User: What surface of the target does this binder cover? The target is a response regulator from a Deltaproteobacteria bacterium, and the binder is an antibody Fv.

Target: MDYSPDSMPVEKLRLVLVDDDVDLAMVTQAALEMEGIDVDVAHDGRAGLTLIDRVHPDVVVTDLIMPIADGLQLIQWLMARQGPPVIAISAVGSRLHAARELGAVEALVKPVHPGELAACARKVVRNAATAH

Starting binder: VH: EVQLQQSGPELVQPGASVKISCKTSGYTRDSRYVHWVKQSHGKSLEWIGGINTNRGTTSYKQSFKDKATLTVDKSSSTAYMELNSLTSEDSAVYYCATKPWKYWGQGTLVTVSA VL: DILLTQSPAILSVSPGERVSFSCRASQSVLELFHWFQQRINGSPRLLIEYASELASGIPSRFSGSGSGTDFTLTINSVESEDIADYYCQQTFGSKITFGSGTKLEIK

Predicted complex (target, then binder):
């Protein structure tokens, strides 16, 4: 059924991006929004957890090295509460391995092209829906 | 502004099932997740579970896993909770609430009597 | 499950007095902690979210504080319309839980 232009819009994928690099997060957010993804941003793991609780995103993308609470801590919190699937990003390979061990569904090496990140986010959300 | 309209009160016999509706008026992204809460007369609030209205994925408190079934109809913006195998202990007011926890339905009274 | 213990069960005060409601969690919930008011025959009403953020439309006489395991809701000058039950809630765990409530009475 492809008619219902005035009833209910198709919901955009909603993504929370957690990255302490404010400039990179802003550029990444803008690029993902051009790909049709609704993005909210936090800059540390503790603020990230609060934001995730508030907005209930479909997927989380987190950098792994951040002040206050890092991305590995965020992954641990999200796994413990059966939170949304997590994509880890980092320039540091040993951190990416740790993220996968903690339950991140994907781990990507920086730099990550926004188009690649968008495709990964959509794949992760599809896989989460079918794993039910 | 979002409003949640719940179906009216139910008087049912033990062993029956009931299906409560929660319709969202004034579409918003804040209605992405609907929670269901039980309140027995004179008692505290008890979380039953919740449902993602876009993906249909659910989470339940363990004690309600075999009692309640949460569903959503996206075309009508309506969430449902079905309660099965009713007993007098299921007599309560049932609320829906949406994220944030700011928007609550008016409550649906379910009375289970012989 | 994370147990929330509210105390006292009943608070009885005169109009204009300052009152505080206490809620303790059985383990840390960080700031994923919320307060609700429920008047007789009414639905719950969100007062404070994330420990200290005043919800939209709520009078400034309400405030919240705390983090981790110990949380406080305060009304700095109680009004007659504040007669209600007050509940705490945590959303940190995979299963959401509420406290047993504190009833506010006005003399």
């Amino acid at each position: 059924m492809d008619y219902s232009p005035d009833s209910m819009p198709v919901e955009k994928l909603r993504l929370v991006l957690v990255d302490d690099d404010v400039d990179l997060a802003m550029v990444t957010q803008a690029a993902l929004e051009m790909e049709g993804i609704d993005v909210d941003v936090a800059h540390d793991g503790r603020a990230g957890l609060t934001l995730i609780d508030r907005v209930h995103p479909d997927v989380v993308v987190t950098d792994l090295i951040m002040p206050i609470a890092d991305g590995l801590q965020l992954i641990q919190w999200l796994m413990a509460r059966q939170g949304p699937p997590v994509i880890a990003i980092s320039a540091v390979g040993s951190r990416l391995h740790a993220a996968r061990e903690l339950g991140a569904v994907e781990a990507l090496v920086k730099p990550v092209h926004p188009g690649e990140l968008a495709a990964c986010a959509r794949k992760v959300v599809r896989n989460a829906a079918t794993a039910h | 502004e979002v409003q949640l309209q719940q179906s009216g009160p139910e008087l049912v016999q033990p062993g029956a099932s009931v299906k409560i509706s929660c319709k969202t008026s004034g579409y918003t992204r804040d209605s992405r997740y609907v929670h269901w809460v039980k309140q027995s007369h004179g008692k505290s609030l008890e979380w039953i579970g919740g449902i993602n209205t876009n993906r249909g994925t659910t989470s339940y408190k363990q004690s309600f896993k075999d009692k309640a079934t949460l569903t959503v109809d996206k075309s009508s913006s309506t969430a449902y909770m079905e309660l099965n195998s009713l007993t007098s202990e299921d007599s309560a007011v049932y609320y829906c609430a949406t994220k944030p926890w700011k928007y609550w339905g008016q409550g649906t009274l379910v009375t289970v009597s012989a | 499950d994370i147990l929330l213990t509210q105390s006292p069960a009943i608070l009885s005060v005169s109009p204009g007095e300052r009152v505080s409601f206490s809620c303790r969690a059985s383990q840390s919930v960080l700031e994923l902690f919320h307060w609700f008011q429920q008047r007789i025959n009414g639905s719950p009403r969100l007062l404070i979210e994330y420990a200290s953020e005043l919800a939209s439309g709520i009078p400034s006489r309400f405030s919240g504080s705390g983090s981790g395991t110990d949380f406080t809701l305060t009304i700095n000058s109680v009004e007659s319309e504040d007669i209600a039950d007050y509940y705490c809630q945590q959303t940190f765990g995979s299963k959401i839980t509420f406290g047993s409530g504190t009833k506010l009475e006005i003399k």

Advisor: The heavy chain covers a charged patch of loops and strands around the target's E11, R14, D38, H56 and D58. The light chain lies across helices bearing the target's R46, L49, D53, R54, W77 and R81. Numbering runs sequentially along each chain, without an antibody scheme. All structures and mutation effects here are computed predictions, not measurements. Each mutant is built on and compared with the running best, initially the starting binder.

User: Does heavy-chain R55K reduce affinity for the target?

Advisor: Yes, predicted affinity decreases. In CDR-H2, arginine forms a salt bridge with the target's D58, which lysine only grazes. The shorter side chain probably reaches the target too poorly to replace that contact.

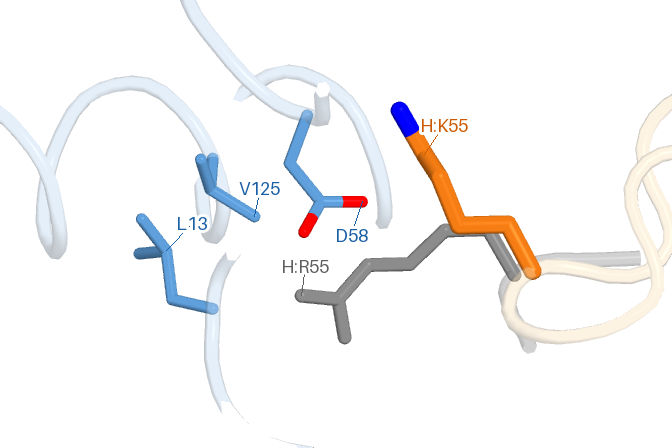
Heavy-chain R55K near target L13, D58 and V125, with the old side chain gray, the new one orange and target residues blue. Here and below, any dashes link polar atoms that lie close in one sampled model; the text follows the consensus of the predictions, so the two can differ.

User: Is heavy-chain Y33W favourable or unfavourable for binding?

Advisor: Neither; it looks neutral in the prediction. Either ring at this CDR-H1 position rests against the target's H56, so extra bulk seems to add nothing. Tyrosine stays.

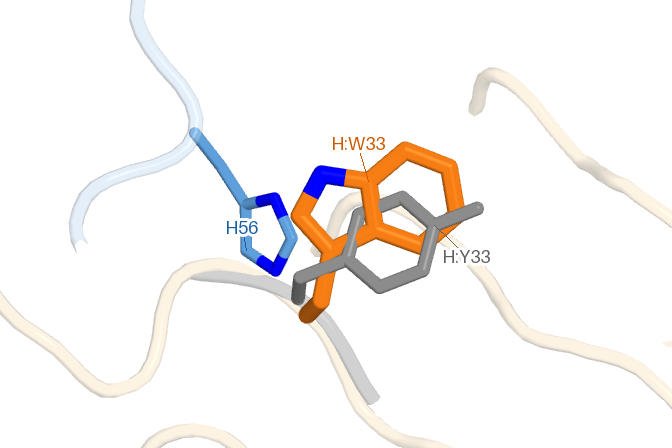
Heavy-chain Y33W beside target H56.

User: Do heavy-chain N54Y and light-chain S94P improve complementarity?

Advisor: Yes, predicted binding improves, and this mutant becomes the running best. In CDR-H2, asparagine only brushes the target's E11 and D58, whereas tyrosine lies against E11, K12, L13 and D58. In CDR-L3, proline keeps serine's contacts with the target's R81 and Q82. Heavy-chain R55 loses its salt bridge. The ring's broader coverage may help, but the two mutations' effects cannot be separated.

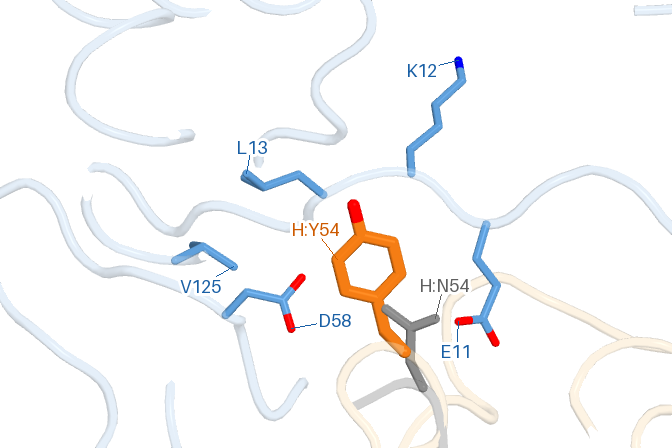
Heavy-chain N54Y among target E11, K12, L13, D58 and V125.

User: Does heavy-chain R55M reduce affinity?

Advisor: No, predicted affinity increases, giving a new running best. Arginine here now leans on the target's V125, while methionine contacts both V125 and D58. With the salt bridge already gone, a flexible nonpolar side chain plausibly suits valine better. The gain comes although heavy-chain D30 loses a salt bridge to the target's R14.

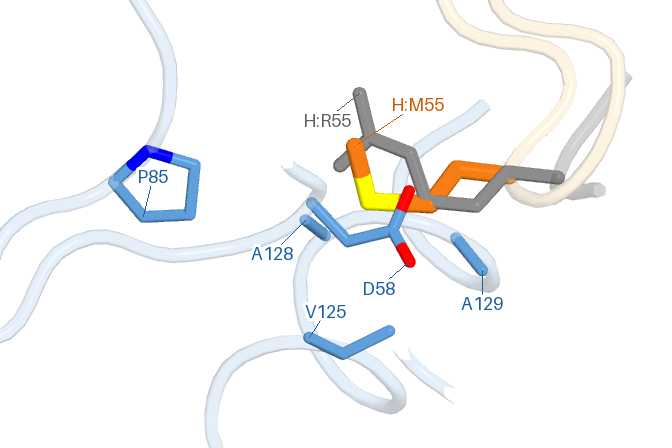
Heavy-chain R55M near target D58, V125, A128 and A129.

User: Is heavy-chain P100N favourable or unfavourable?

Advisor: Strongly unfavourable, by prediction. Proline in CDR-H3 sits against the target's H56, while asparagine finds no lasting contact. Proline also restricts the backbone, so replacing it may disturb the loop's shape.

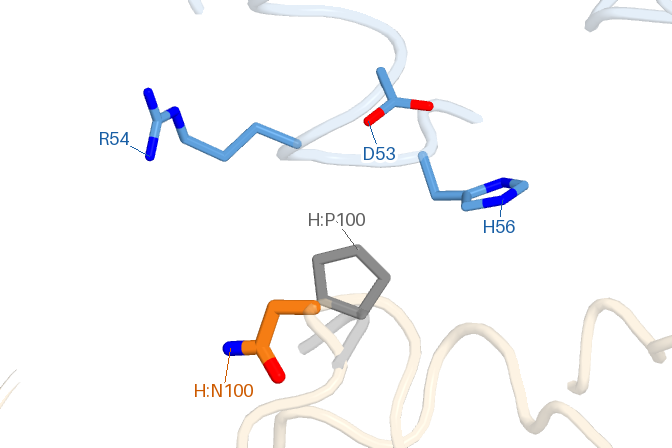
Heavy-chain P100N near target D53, R54 and H56.

User: Does light-chain G93F improve the fit?

Advisor: No, modelled binding worsens. Glycine in CDR-L3 skims the target's R81, and phenylalanine makes no consistent contact. Heavy-chain R29 also loses its salt bridge to the target's D40. The ring may strain the loop while gaining no partner.

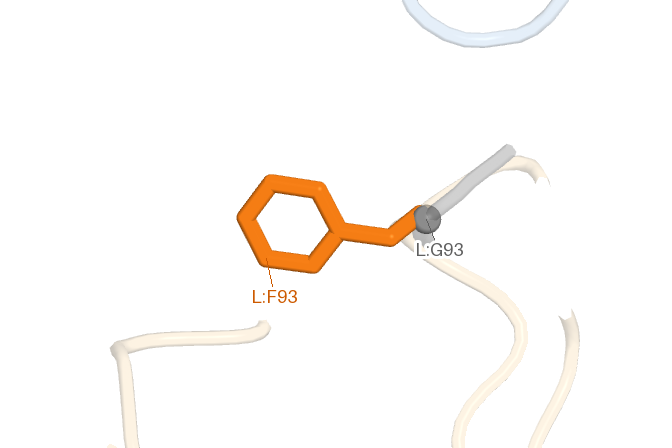
Light-chain G93F, with no target residue close enough to draw.

User: Do heavy-chain P100E and light-chain E31D reduce affinity?

Advisor: Yes, predicted affinity falls sharply. Beforehand, the proline meets the target's H56, and the CDR-L1 glutamate forms a salt bridge with the target's R46. The mutant cannot be placed reliably, so its contacts are unknown. Losing proline fits the earlier setback, but the shorter aspartate could also contribute.

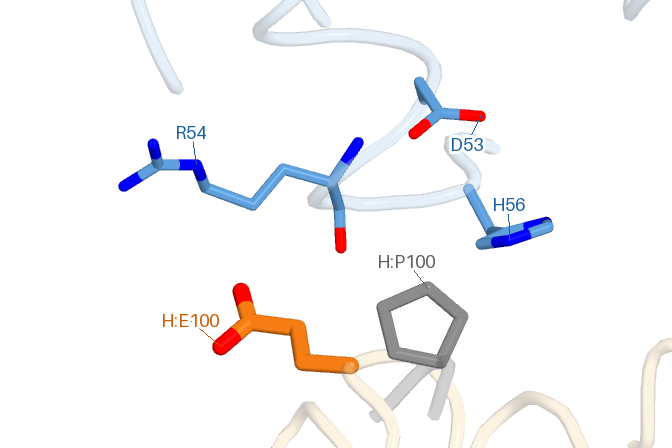
Heavy-chain P100E near target D53, R54 and H56.

User: Is heavy-chain Y54I favourable or unfavourable?

Advisor: The prediction is unfavourable. Tyrosine spans the target's E11, K12, L13, D58 and V125, while isoleucine just reaches K12. A short, branched side chain apparently cannot cover this patch.

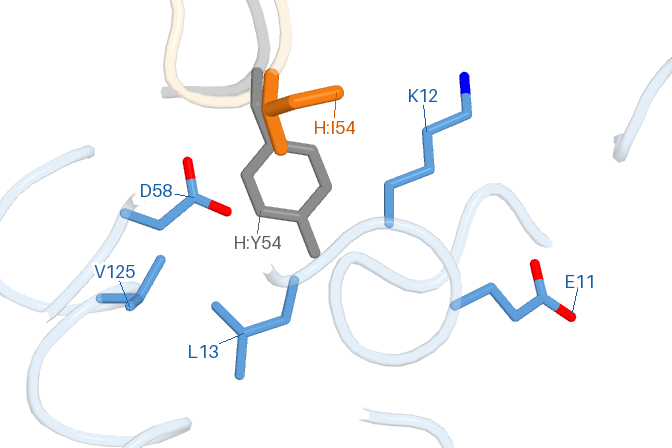
Heavy-chain Y54I among target E11, K12, L13, D58 and V125.

User: Does heavy-chain R32W improve complementarity?

Advisor: No, predicted binding is far worse. This CDR-H1 arginine forms salt bridges with the target's E11 and D58 and a hydrogen bond to the backbone of K12. Tryptophan keeps only the contact with the target's R14, suggesting that this acidic spot needs positive charge and hydrogen-bond donors.

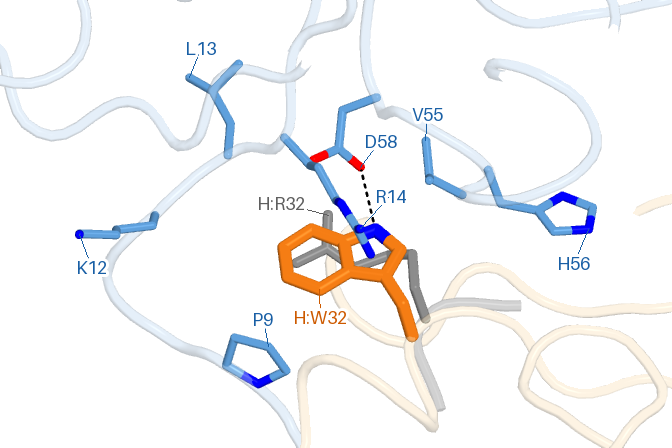
Heavy-chain R32W near target K12, R14, H56 and D58.

User: Does heavy-chain Y54R reduce affinity?

Advisor: Yes, modelled affinity decreases. Arginine gains a salt bridge with the target's D58 and a hydrogen bond to the backbone of E11, but gives up tyrosine's contacts with K12, L13 and V125. Heavy-chain R29 loses its hold on the target's R14 and D40, and heavy-chain R32 its bond to K12. Broad ring contact seems to matter more here than another charge pair.

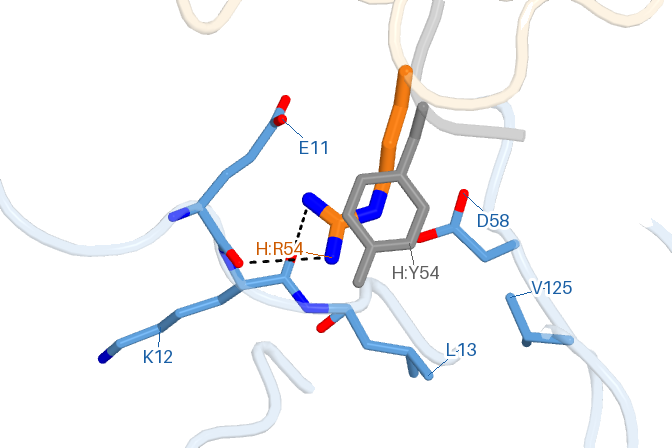
Heavy-chain Y54R among target E11, K12, L13, D58 and V125.

User: Is heavy-chain K99G favourable or unfavourable?

Advisor: Favourable in the prediction, so it joins the running best. The CDR-H3 lysine has no stable partner on the target, and glycine only brushes H56. Heavy-chain P100 loosens from the target's H56, and light-chain P94 from the target's R81. These contacts do not explain the gain; perhaps removing a long side chain lets the loop settle.

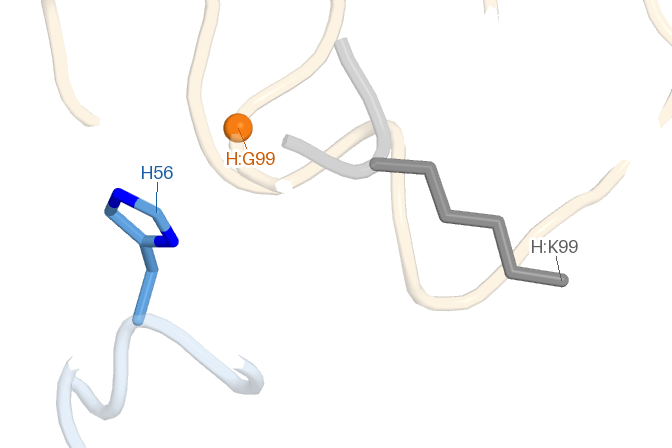
Heavy-chain K99G near target H56, with the old binder laid onto the new pose.

User: Do heavy-chain G99W and P100R improve the fit?

Advisor: No, predicted binding worsens greatly. The original pair lightly touches the target's H56, with proline also near R54. Tryptophan contacts the target's D53 and H56 and hydrogen-bonds to the backbone of D53, but arginine presses against the target's like-charged R54. Heavy-chain N52 loses its hydrogen bond to the target's D58, and heavy-chain Y54 leaves the target's K12 and L13. Repulsion, bulk and loss of proline could each contribute.

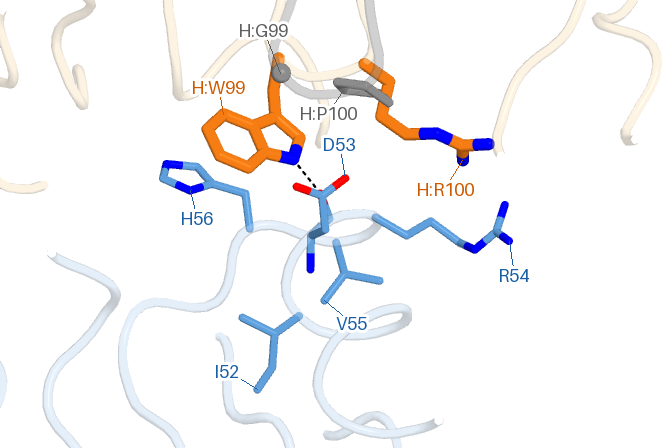
Heavy-chain G99W and P100R near target D53, R54 and H56.

User: Do heavy-chain Y54W and light-chain Y50T reduce affinity?

Advisor: Yes, predicted affinity drops steeply. Tryptophan keeps the target's L13, D58 and V125 but loses E11 and K12. In CDR-L2, tyrosine lies along the target's T50, D53 and R54, hydrogen-bonding to D53 and the backbone of R54. Threonine touches T50 and bonds to R54 but loses D53. Both sites give up coverage, so either could be responsible.

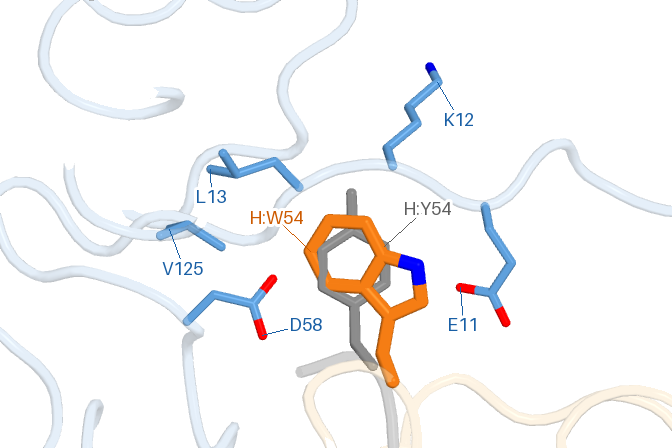
Heavy-chain Y54W among target E11, K12, L13, D58 and V125.

User: Are heavy-chain Y33F and G99H favourable or unfavourable?

Advisor: Together they are predicted to be unfavourable. Phenylalanine preserves tyrosine's contact with the target's H56, while histidine loses glycine's faint one. Heavy-chain Y54 also slips off the target's V125. Renewed bulk in CDR-H3 may be the cause, though the missing hydroxyl cannot be ruled out.

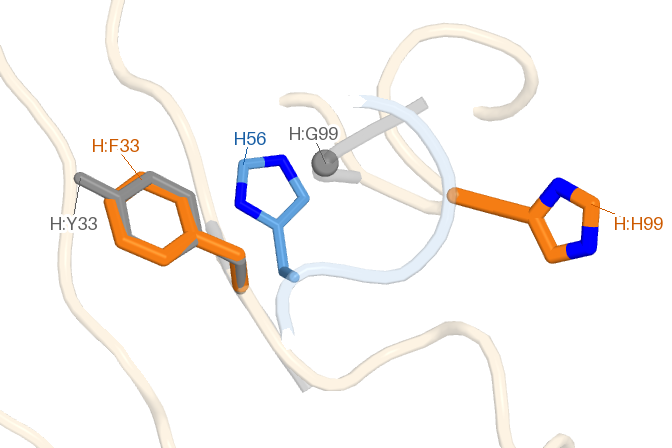
Heavy-chain G99H and Y33F near target H56, with the old binder laid onto the new pose.

User: Do heavy-chain R29Y and T57G improve complementarity?

Advisor: No, predicted binding is about the same, so neither is kept. In CDR-H1, tyrosine stays against the target's R14 without arginine's like charge, but trades salt bridges with D38 and D40 for a hydrogen bond to D38. In CDR-H2, glycine loses most of threonine's contact with the target's A128 and H132. Heavy-chain S59 and Y60 gain contacts around the target's Q82, while the light chain loses some with the target's L49, R54 and W77. These changes may cancel.

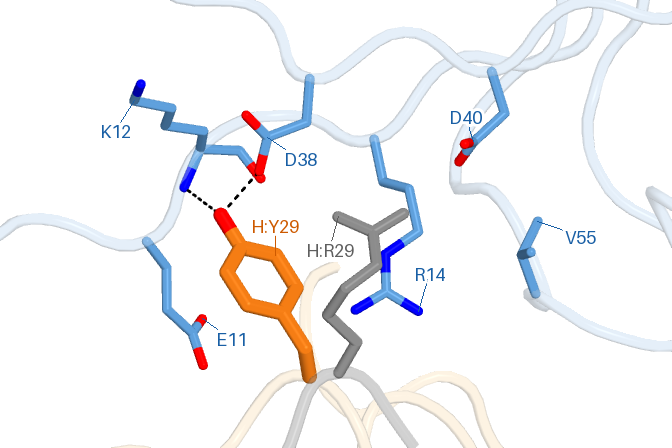
Heavy-chain R29Y near target R14, D38 and D40.

User: Which design is best overall?

Advisor: The one carrying heavy-chain N54Y, R55M and K99G with light-chain S94P, which is predicted to bind far better than the start.

Final binder: VH: EVQLQQSGPELVQPGASVKISCKTSGYTRDSRYVHWVKQSHGKSLEWIGGINTYMGTTSYKQSFKDKATLTVDKSSSTAYMELNSLTSEDSAVYYCATGPWKYWGQGTLVTVSA VL: DILLTQSPAILSVSPGERVSFSCRASQSVLELFHWFQQRINGSPRLLIEYASELASGIPSRFSGSGSGTDFTLTINSVESEDIADYYCQQTFGPKITFGSGTKLEIK

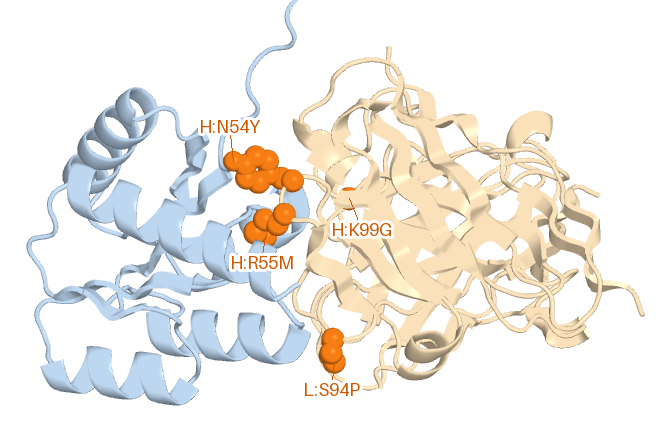
The final complex, with the target pale blue, the binder pale orange and side chains that differ from the start as orange spheres.

User: What does this target want from a binder?

Advisor: On the heavy chain, the predictions favour arginine at 32 for the acidic patch around the target's D58, tyrosine at 54 to span the target's E11 to L13, D58 and V125, and nonpolar methionine beside it at 55. They also favour an aromatic ring at 33 against the target's H56, and glycine followed by proline at 99 and 100, probably for loop shape.

On the light chain, the modelled interface uses Y50 along the target's D53 and R54, acidic E31, E49 and E53 opposite the target's R46 and R54, and nonpolar L30, L32 and F92 over the target's L49 and W77. None of these is mutated alone, so their individual importance is less certain.

The predictions argue against replacing heavy-chain R32 or P100, swapping heavy-chain Y54 for a branched or charged residue, and adding bulk at heavy-chain 99 or light-chain 93.